Mutating a nanobody against human PHLDB1

The target is human Pleckstrin homology-like domain family B member 1 (PHLDB1): SKVCRGYLVKMGGKIKSWKKRWFVFDRLKRTLSYYVDKHETKLKGVIYFQAIEEVYYDHLRSAAKKRFFRFTMVTESPNPALTFCVKTHDRLYYMVAPSAEAMRIWMDVIVTGAE

The starting nanobody, numbered sequentially along its chain: EVQLVESGGGLVQPGGSLRLSCAASGFTFDDYYMSWVRQAPGKGLEWIGRIYSGGSTSYNPSLKSLVTISRDNSKNTLYLQMNSLRAEDTATYYCARELYWKRTDSSGKTTYYMDVWGQGTTVTVSS

Co-folded model of the target and the binder:
């Protein structure tokens, strides 16, 4: 698919709380953008495909030898089993999908876009 | 105990086809990326391809026309379909579990993070 749209819950950048955002993956623009809501009128951020370095399931973090001590102060995900991470060169994004199937779809589109 | 067990190897004539299976146990199969890797006698490891947790695939360009990777999450099984086999496809074929996706570095070298491997199944292509 060239475009994928949907709500994900993400940890905020400035204020560290879990926020529902409308995500738009666009293969032609090579961006993963997120908005306040589905009307796409207030852009909150853009993740460029080229900036994406790693994509992984959060519940596999210890197996991937992530630096837990750097993240111990992050508010716990409301649903850790449905949380995945997208690491860029300057930020680690935590995203919670509405279902396991949605999580796998989002991770697949993001990884294949970033490749 | 985390295990991967390959099966389906054997002797096949040139031009033939073969489907290999990899049975997974001891972990949540659905959540992992899975790969096939082969090793011809006296040679190094050659990555064949990967299937992501959502079913998308990525292949070694030199083998793309030969192979198809699929998975059946309800059976915890990974598959490798091989067609139009040649003598140079003689190898031991391994399935492997990958931890996560990471971008290929700027030198063009690809680093694979595979933590669990099967024992392998041998395919011999000979007339």
């Amino acid at each position: 698919s060239k475009v994928c749209r949907g709500y994900l819950v993400k940890m905020g950048g400035k204020i560290k709380s879990w926020k529902k955002r409308w995500f738009v993956f666009d293969r032609l623009k090579r961006t993963l953008s997120y908005y306040v809501d589905k009307h796409e009128t207030k852009l909150k951020g853009v993740i460029y495909f080229q900036a994406i370095e790693e994509v992984y399931y959060d519940h596999l973090r210890s197996a991937a030898k992530k630096r837990f001590f750097r993240f111990t102060m992050v508010t716990e995900s409301p649903n850790p089993a449905l949380t995945f991470c997208v690491k860029t060169h300057d930020r680690l994004y935590y995203m919670v999908a509405p279902s396991a199937e949605a999580m796998r779809i989002w991770m697949d589109v993001i990884v294949t876009g970033a490749e | 105990e985390v295990q991967l067990v390959e099966s389906g190897g054997g002797l096949v004539q040139p031009g033939g086809s073969l489907r290999l299976s990899c049975a997974a146990s001891g972990f949540t199969f659905d959540d992992y990326y899975m790969s096939w890797v082969r090793q011809a006698p006296g040679k190094g490891l050659e990555w064949i391809g990967r299937i992501y947790s959502g079913g998308s695939t990525s292949y070694n360009p030199s083998l793309k026309s030969l192979v198809t990777i699929s998975r059946d999450n309800s059976k915890n099984t990974l598959y490798l379909q091989m067609n139009s086999l040649r003598a140079e496809d003689t190898a031991t074929y391994y399935c492997a579990r990958e931890l996560y996706w990471k971008r290929t570095d700027s030198s063009g070298k690809t680093t694979y993070y595979m933590d669990v491997w099967g024992q392998g199944t041998t395919v011999t292509v000979s007339s």

All structures and binding outcomes here are computed, not measured.

Round 1. True or false: Asp31→Ser in the nanobody's CDR1 loop, with Trp101→Phe in CDR3, strengthens binding.

Prediction: False; the variant fares just as poorly as the start. Neither settles into a reliable position on the target, so there are no contacts to compare. The starting nanobody remains our reference, the design to beat.

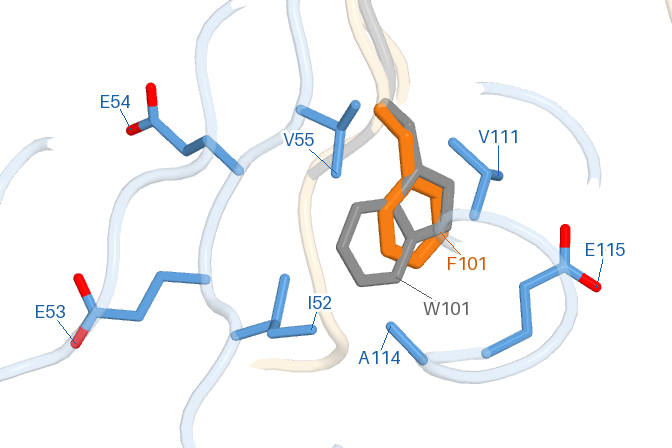
Trp101→Phe, with the old side chain in gray, the new in orange, and target residues including Val55, Val111 and Ala114 in blue. In every panel, a dashed line is a polar contact in that particular model; a bond that most other predictions lack is treated as absent in the text.

Round 2. Is binding stronger or weaker with Trp101→Phe and Thr104→Tyr, both in CDR3?

Prediction: Stronger. One aromatic side chain shrinks and another is added, but the nanobody's placement is still too uncertain to explain the gain. Both mutations enter the reference.

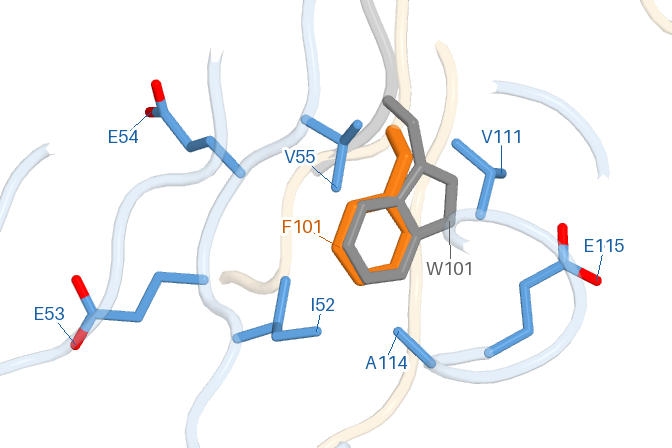
Trp101→Phe beside target residues including Val55, Val111 and Ala114.

Round 3. Does a variant with Leu99→Ile and Tyr104→Thr in CDR3 retain, exceed or fall short of the reference's binding?

Prediction: It falls slightly short. Without a dependable model of the complex, the dip cannot be traced to either the reshaped hydrophobic side chain or the lost ring. Neither mutation is kept.

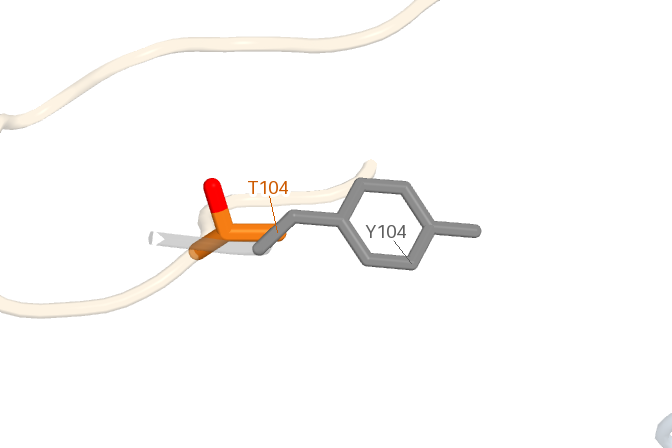
Tyr104→Thr, with no target residue close enough to draw.

Round 4. Should we worry that Ser56→Thr in CDR2 might wreck binding?

Prediction: No, it seems to leave binding alone. Threonine keeps the hydroxyl and adds a methyl group, and how the proteins meet remains unresolved. The reference keeps its serine.

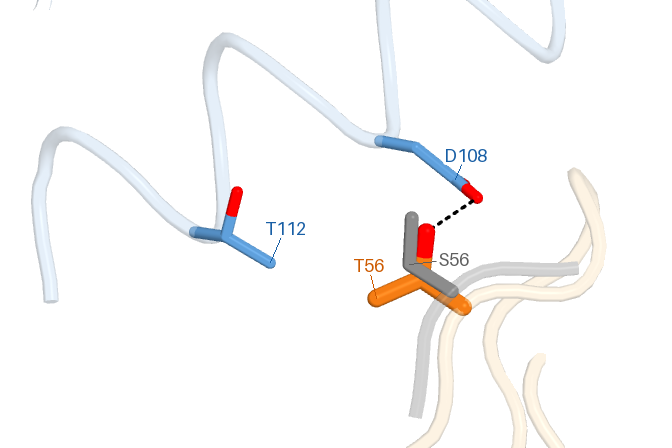
Ser56→Thr with target Asp108 and Thr112.

Round 5. True or false: Arg103→Lys with Tyr104→Thr in CDR3 improves binding.

Prediction: False; it probably weakens, and the reference stands. Again there are no trustworthy contacts. Both variants that remove the nanobody's Tyr104 seem to slip, hinting that it helps, though each carries a second mutation.

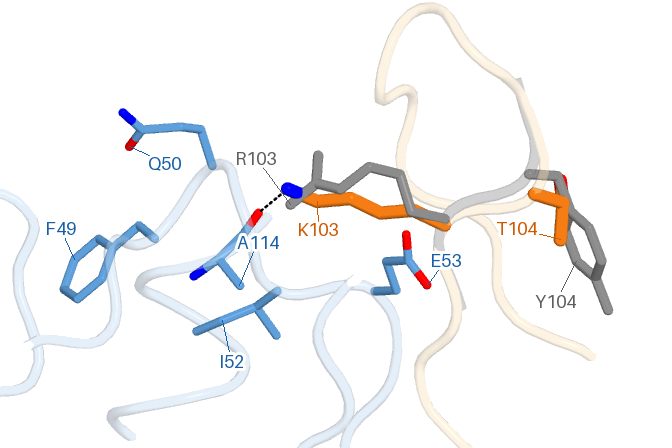
Arg103→Lys and Tyr104→Thr with target residues including Phe49, Glu53 and Ala114.

Round 6. Combine Tyr33→Trp in CDR1, Ser53→Thr in CDR2, and Glu98→Asp and Leu99→Ile in CDR3: stronger or weaker?

Prediction: Far stronger, and a well-defined complex appears. The nanobody's Trp33 lies against target Val55, Tyr57, Met107 and Val111, hydrogen-bonds to Asp108, and makes a backbone hydrogen bond to Tyr57. Tryptophan plausibly suits this spot because it offers a broad ring to the hydrophobic patch and an NH to the neighboring acid.

The nanobody's Thr53 rests against target Arg104 and hydrogen-bonds to Asp108 through both side chain and backbone. Its Ile99 pairs backbones with target Tyr57 and touches that residue, Leu60 and Arg61, while its Asp98 only grazes Tyr57. This round cannot divide the credit, and all four mutations join the reference.

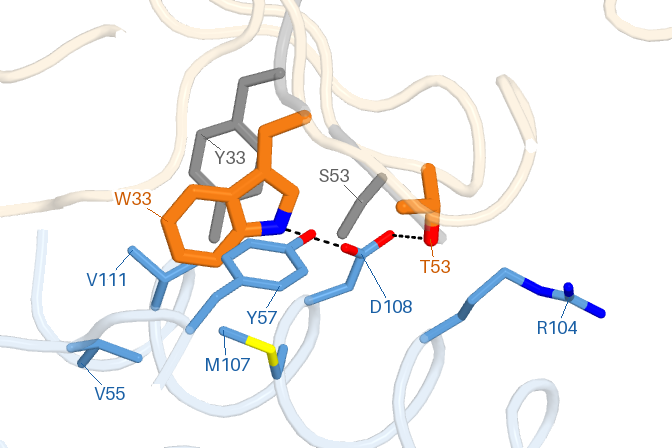
Tyr33→Trp and Ser53→Thr with target Val55, Tyr57, Arg104, Met107, Asp108 and Val111.

Round 7. Does Lys109→Glu in CDR3 match, beat or trail the reference?

Prediction: It trails, so lysine stays. Neither side chain holds a lasting contact with the target, suggesting that the charge reversal acts indirectly. The nanobody's Trp33 and Ile99 lose their backbone hydrogen bonds to target Tyr57, and its Tyr52 stops packing against target Glu115. New contacts from its Arg103 to target Gln50 and Ala114 apparently do not compensate.

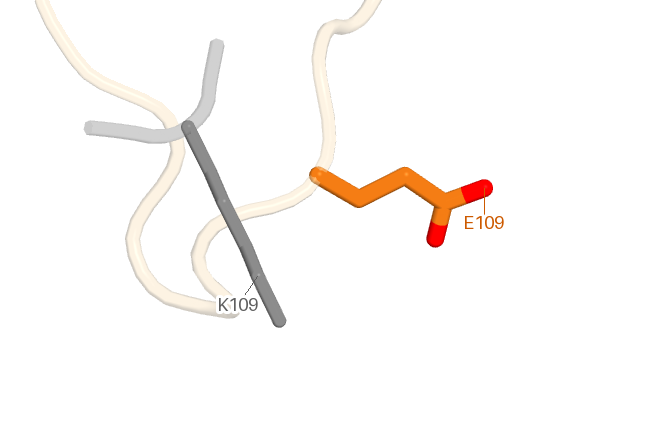
Lys109→Glu, with the old nanobody laid onto the new pose and no target residue near enough to show.

Round 8. Is there reason to fear for binding with Thr53→Arg in CDR2 and Tyr100→Phe in CDR3?

Prediction: Yes, it becomes far weaker, and both mutations are dropped. The complex is no longer reliably placed. Arginine may be too long for threonine's spot by target Asp108, and could repel target Arg104. Phenylalanine lacks the hydroxyl with which tyrosine can hydrogen-bond to target Glu54. Either or both could be responsible.

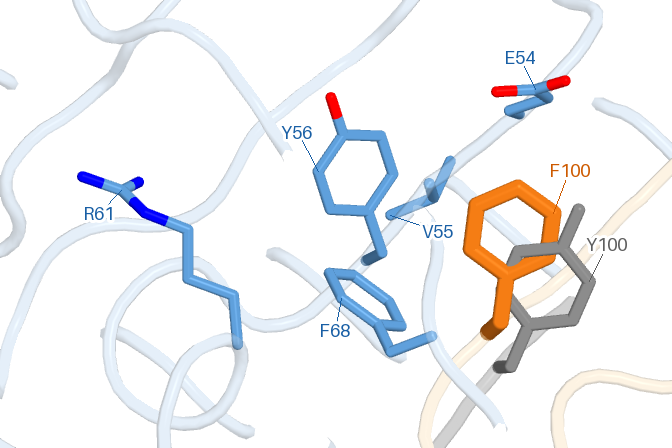
Tyr100→Phe with target residues including Glu54, Tyr56 and Arg61.

Round 9. True or false: Asp31→Leu in CDR1 plus Ser107→Thr in CDR3 tightens binding.

Prediction: False; it is probably weaker, and the reference is unchanged. Leucine keeps the backbone hydrogen bond to target Tyr57 but trades a salt bridge with Arg104 for packing against target Ala100 and Met103. Nanobody position 107 makes no stable contact either way, so the lost charge pair is the likelier cause.

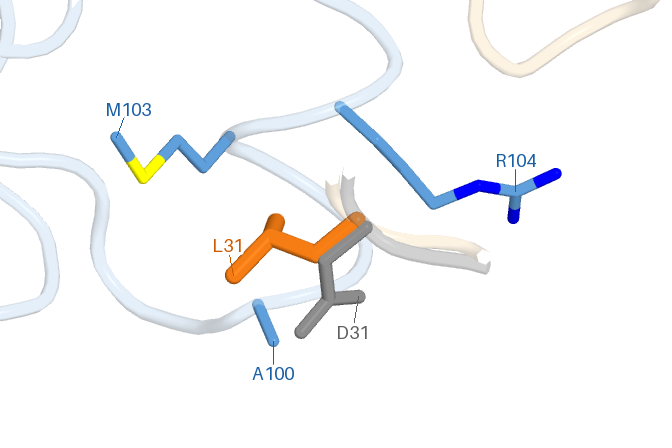
Asp31→Leu with target Ala100, Met103 and Arg104.

Round 10. Which word fits binding after Tyr100→Lys in CDR3: stronger or weaker?

Prediction: Stronger. Tyrosine hydrogen-bonds to target Glu54 and lies against Glu54, Tyr56 and Arg61. Lysine still touches the first two and forms a salt bridge with Glu54. That charge pairing seems to outweigh losing both the Arg61 contact and the packing of nanobody Ile99 against target Tyr57. Lys100 goes into the reference.

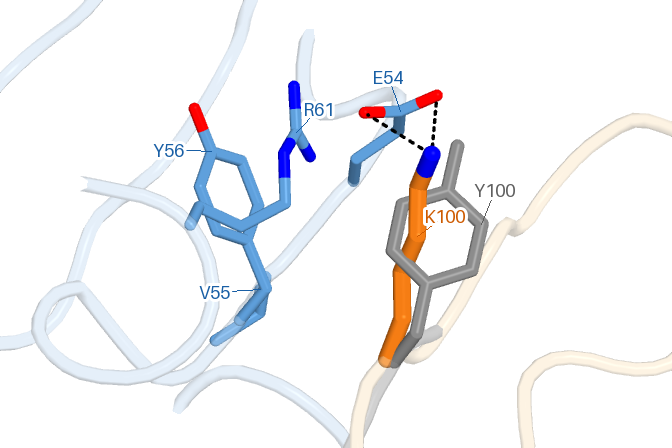
Tyr100→Lys with target Glu54, Val55, Tyr56 and Arg61.

Round 11. Does Lys100→Val retain, exceed or fall short of the reference's binding?

Prediction: It falls short, and lysine is kept. Valine touches target Tyr56 and Arg61, and nanobody Ile99 regains its packing against target Tyr57, but the salt bridge is gone. Taken together, lysine, tyrosine and valine suggest that engaging target Glu54 matters more here than extra packing.

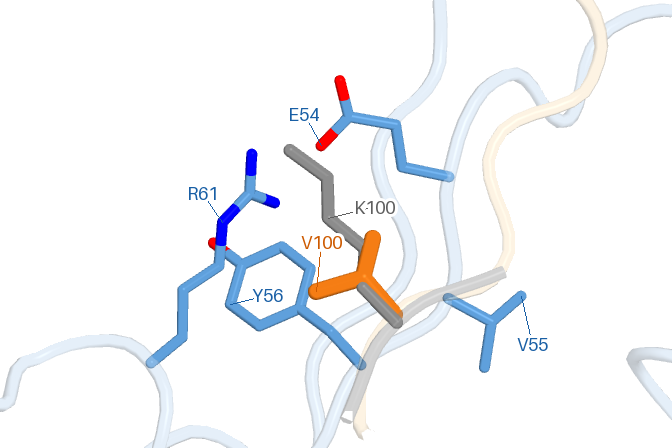
Lys100→Val with target Glu54, Val55, Tyr56 and Arg61.

Round 12. Should pairing Asp31→Leu in CDR1 with Asp105→Pro in CDR3 worry us?

Prediction: Yes, binding worsens sharply, and neither is adopted. Leucine touches target Ala100 and Arg104 but cannot form the salt bridge. Nanobody position 105 has no persistent contact before or after, though proline could distort the loop. Consistent with that, the nanobody's Phe101 loses contact with target Ala114, and its Arg103 loses a hydrogen bond to the backbone of target Phe49. Its Ser58 also lets go of target Glu115, while its Thr53 and Ile99 gain contacts.

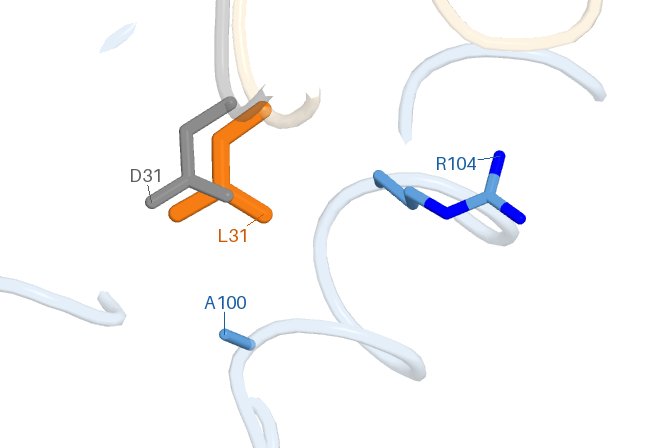
Asp31→Leu with target Ala100 and Arg104.

Round 13. True or false: Thr53→Ser in CDR2 strengthens binding.

Prediction: False; it gets far weaker, so threonine stays. Serine keeps the packing against target Arg104 and the backbone hydrogen bond to Asp108, but loses the side-chain bond to that aspartate. Both residues carry a hydroxyl, so threonine's methyl group may be what holds it in a useful orientation.

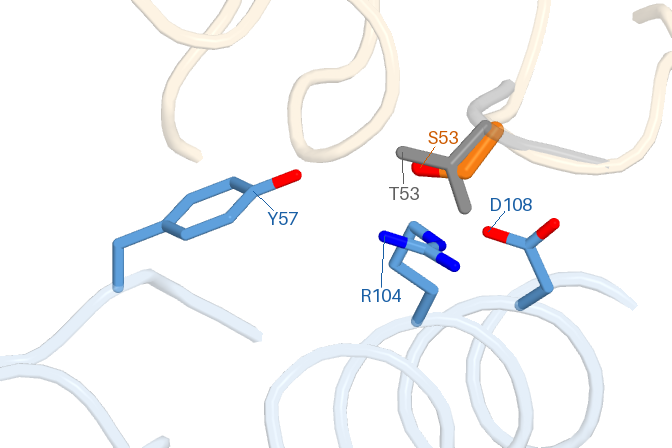
Thr53→Ser with target Tyr57, Arg104 and Asp108.

Round 14. With Asp31→Leu alone, is binding stronger or weaker?

Prediction: Weaker, and aspartate remains. Leucine keeps the backbone bond to target Tyr57 and touches Met103, but gives up the salt bridge to Arg104. The nanobody's Asp30 picks up that arginine, apparently without making good the loss, and its Ile99 slips off target Leu60. This isolates a cost for leucine and suggests that proline added to the larger drop in round 12.

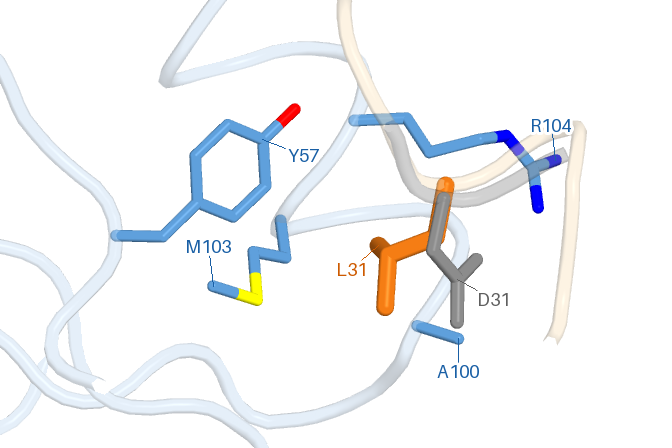
Asp31→Leu with target Tyr57, Ala100, Met103 and Arg104.

The best design is the reference from round 10, predicted to bind far better than the start. It carries Tyr33→Trp, Ser53→Thr, Glu98→Asp, Leu99→Ile, Tyr100→Lys, Trp101→Phe and Thr104→Tyr.

Its sequence: EVQLVESGGGLVQPGGSLRLSCAASGFTFDDYWMSWVRQAPGKGLEWIGRIYTGGSTSYNPSLKSLVTISRDNSKNTLYLQMNSLRAEDTATYYCARDIKFKRYDSSGKTTYYMDVWGQGTTVTVSS

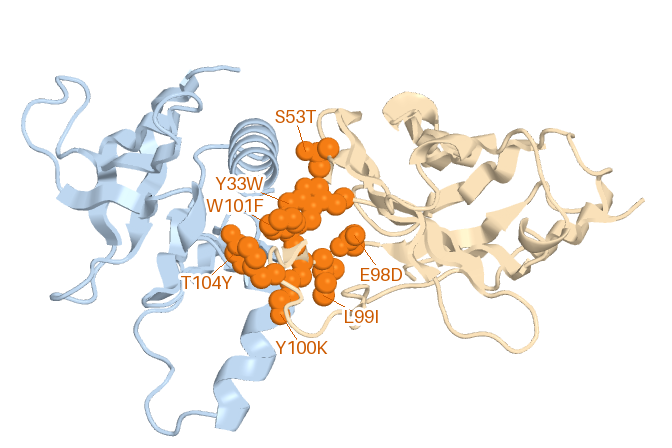
The final complex, with the target pale blue, the nanobody pale orange and side chains that differ from the start as orange spheres.

What does PHLDB1 want from a binder? The predictions favor a hydrophobic center flanked by matched polar groups. In the best model, nanobody Trp33 covers target Val55, Tyr57, Met107 and Val111, while nanobody Phe101 sets another ring against target Val55, Val111 and Ala114. The nanobody's Phe101 and Arg103 also pair backbones with the target strand at Val55 and Glu53, and its Tyr52 and Ser58 hydrogen-bond to target Glu115.

Single mutations give the clearest support to three nanobody choices: aspartate at 31 facing target Arg104, threonine at 53 bonding to target Asp108, and lysine at 100 facing target Glu54. The predictions argue against trading either salt bridge for hydrophobic packing, trimming position 53 to serine, or reversing the charge at 109. With less certainty, they also discourage arginine at 53 and proline at 105.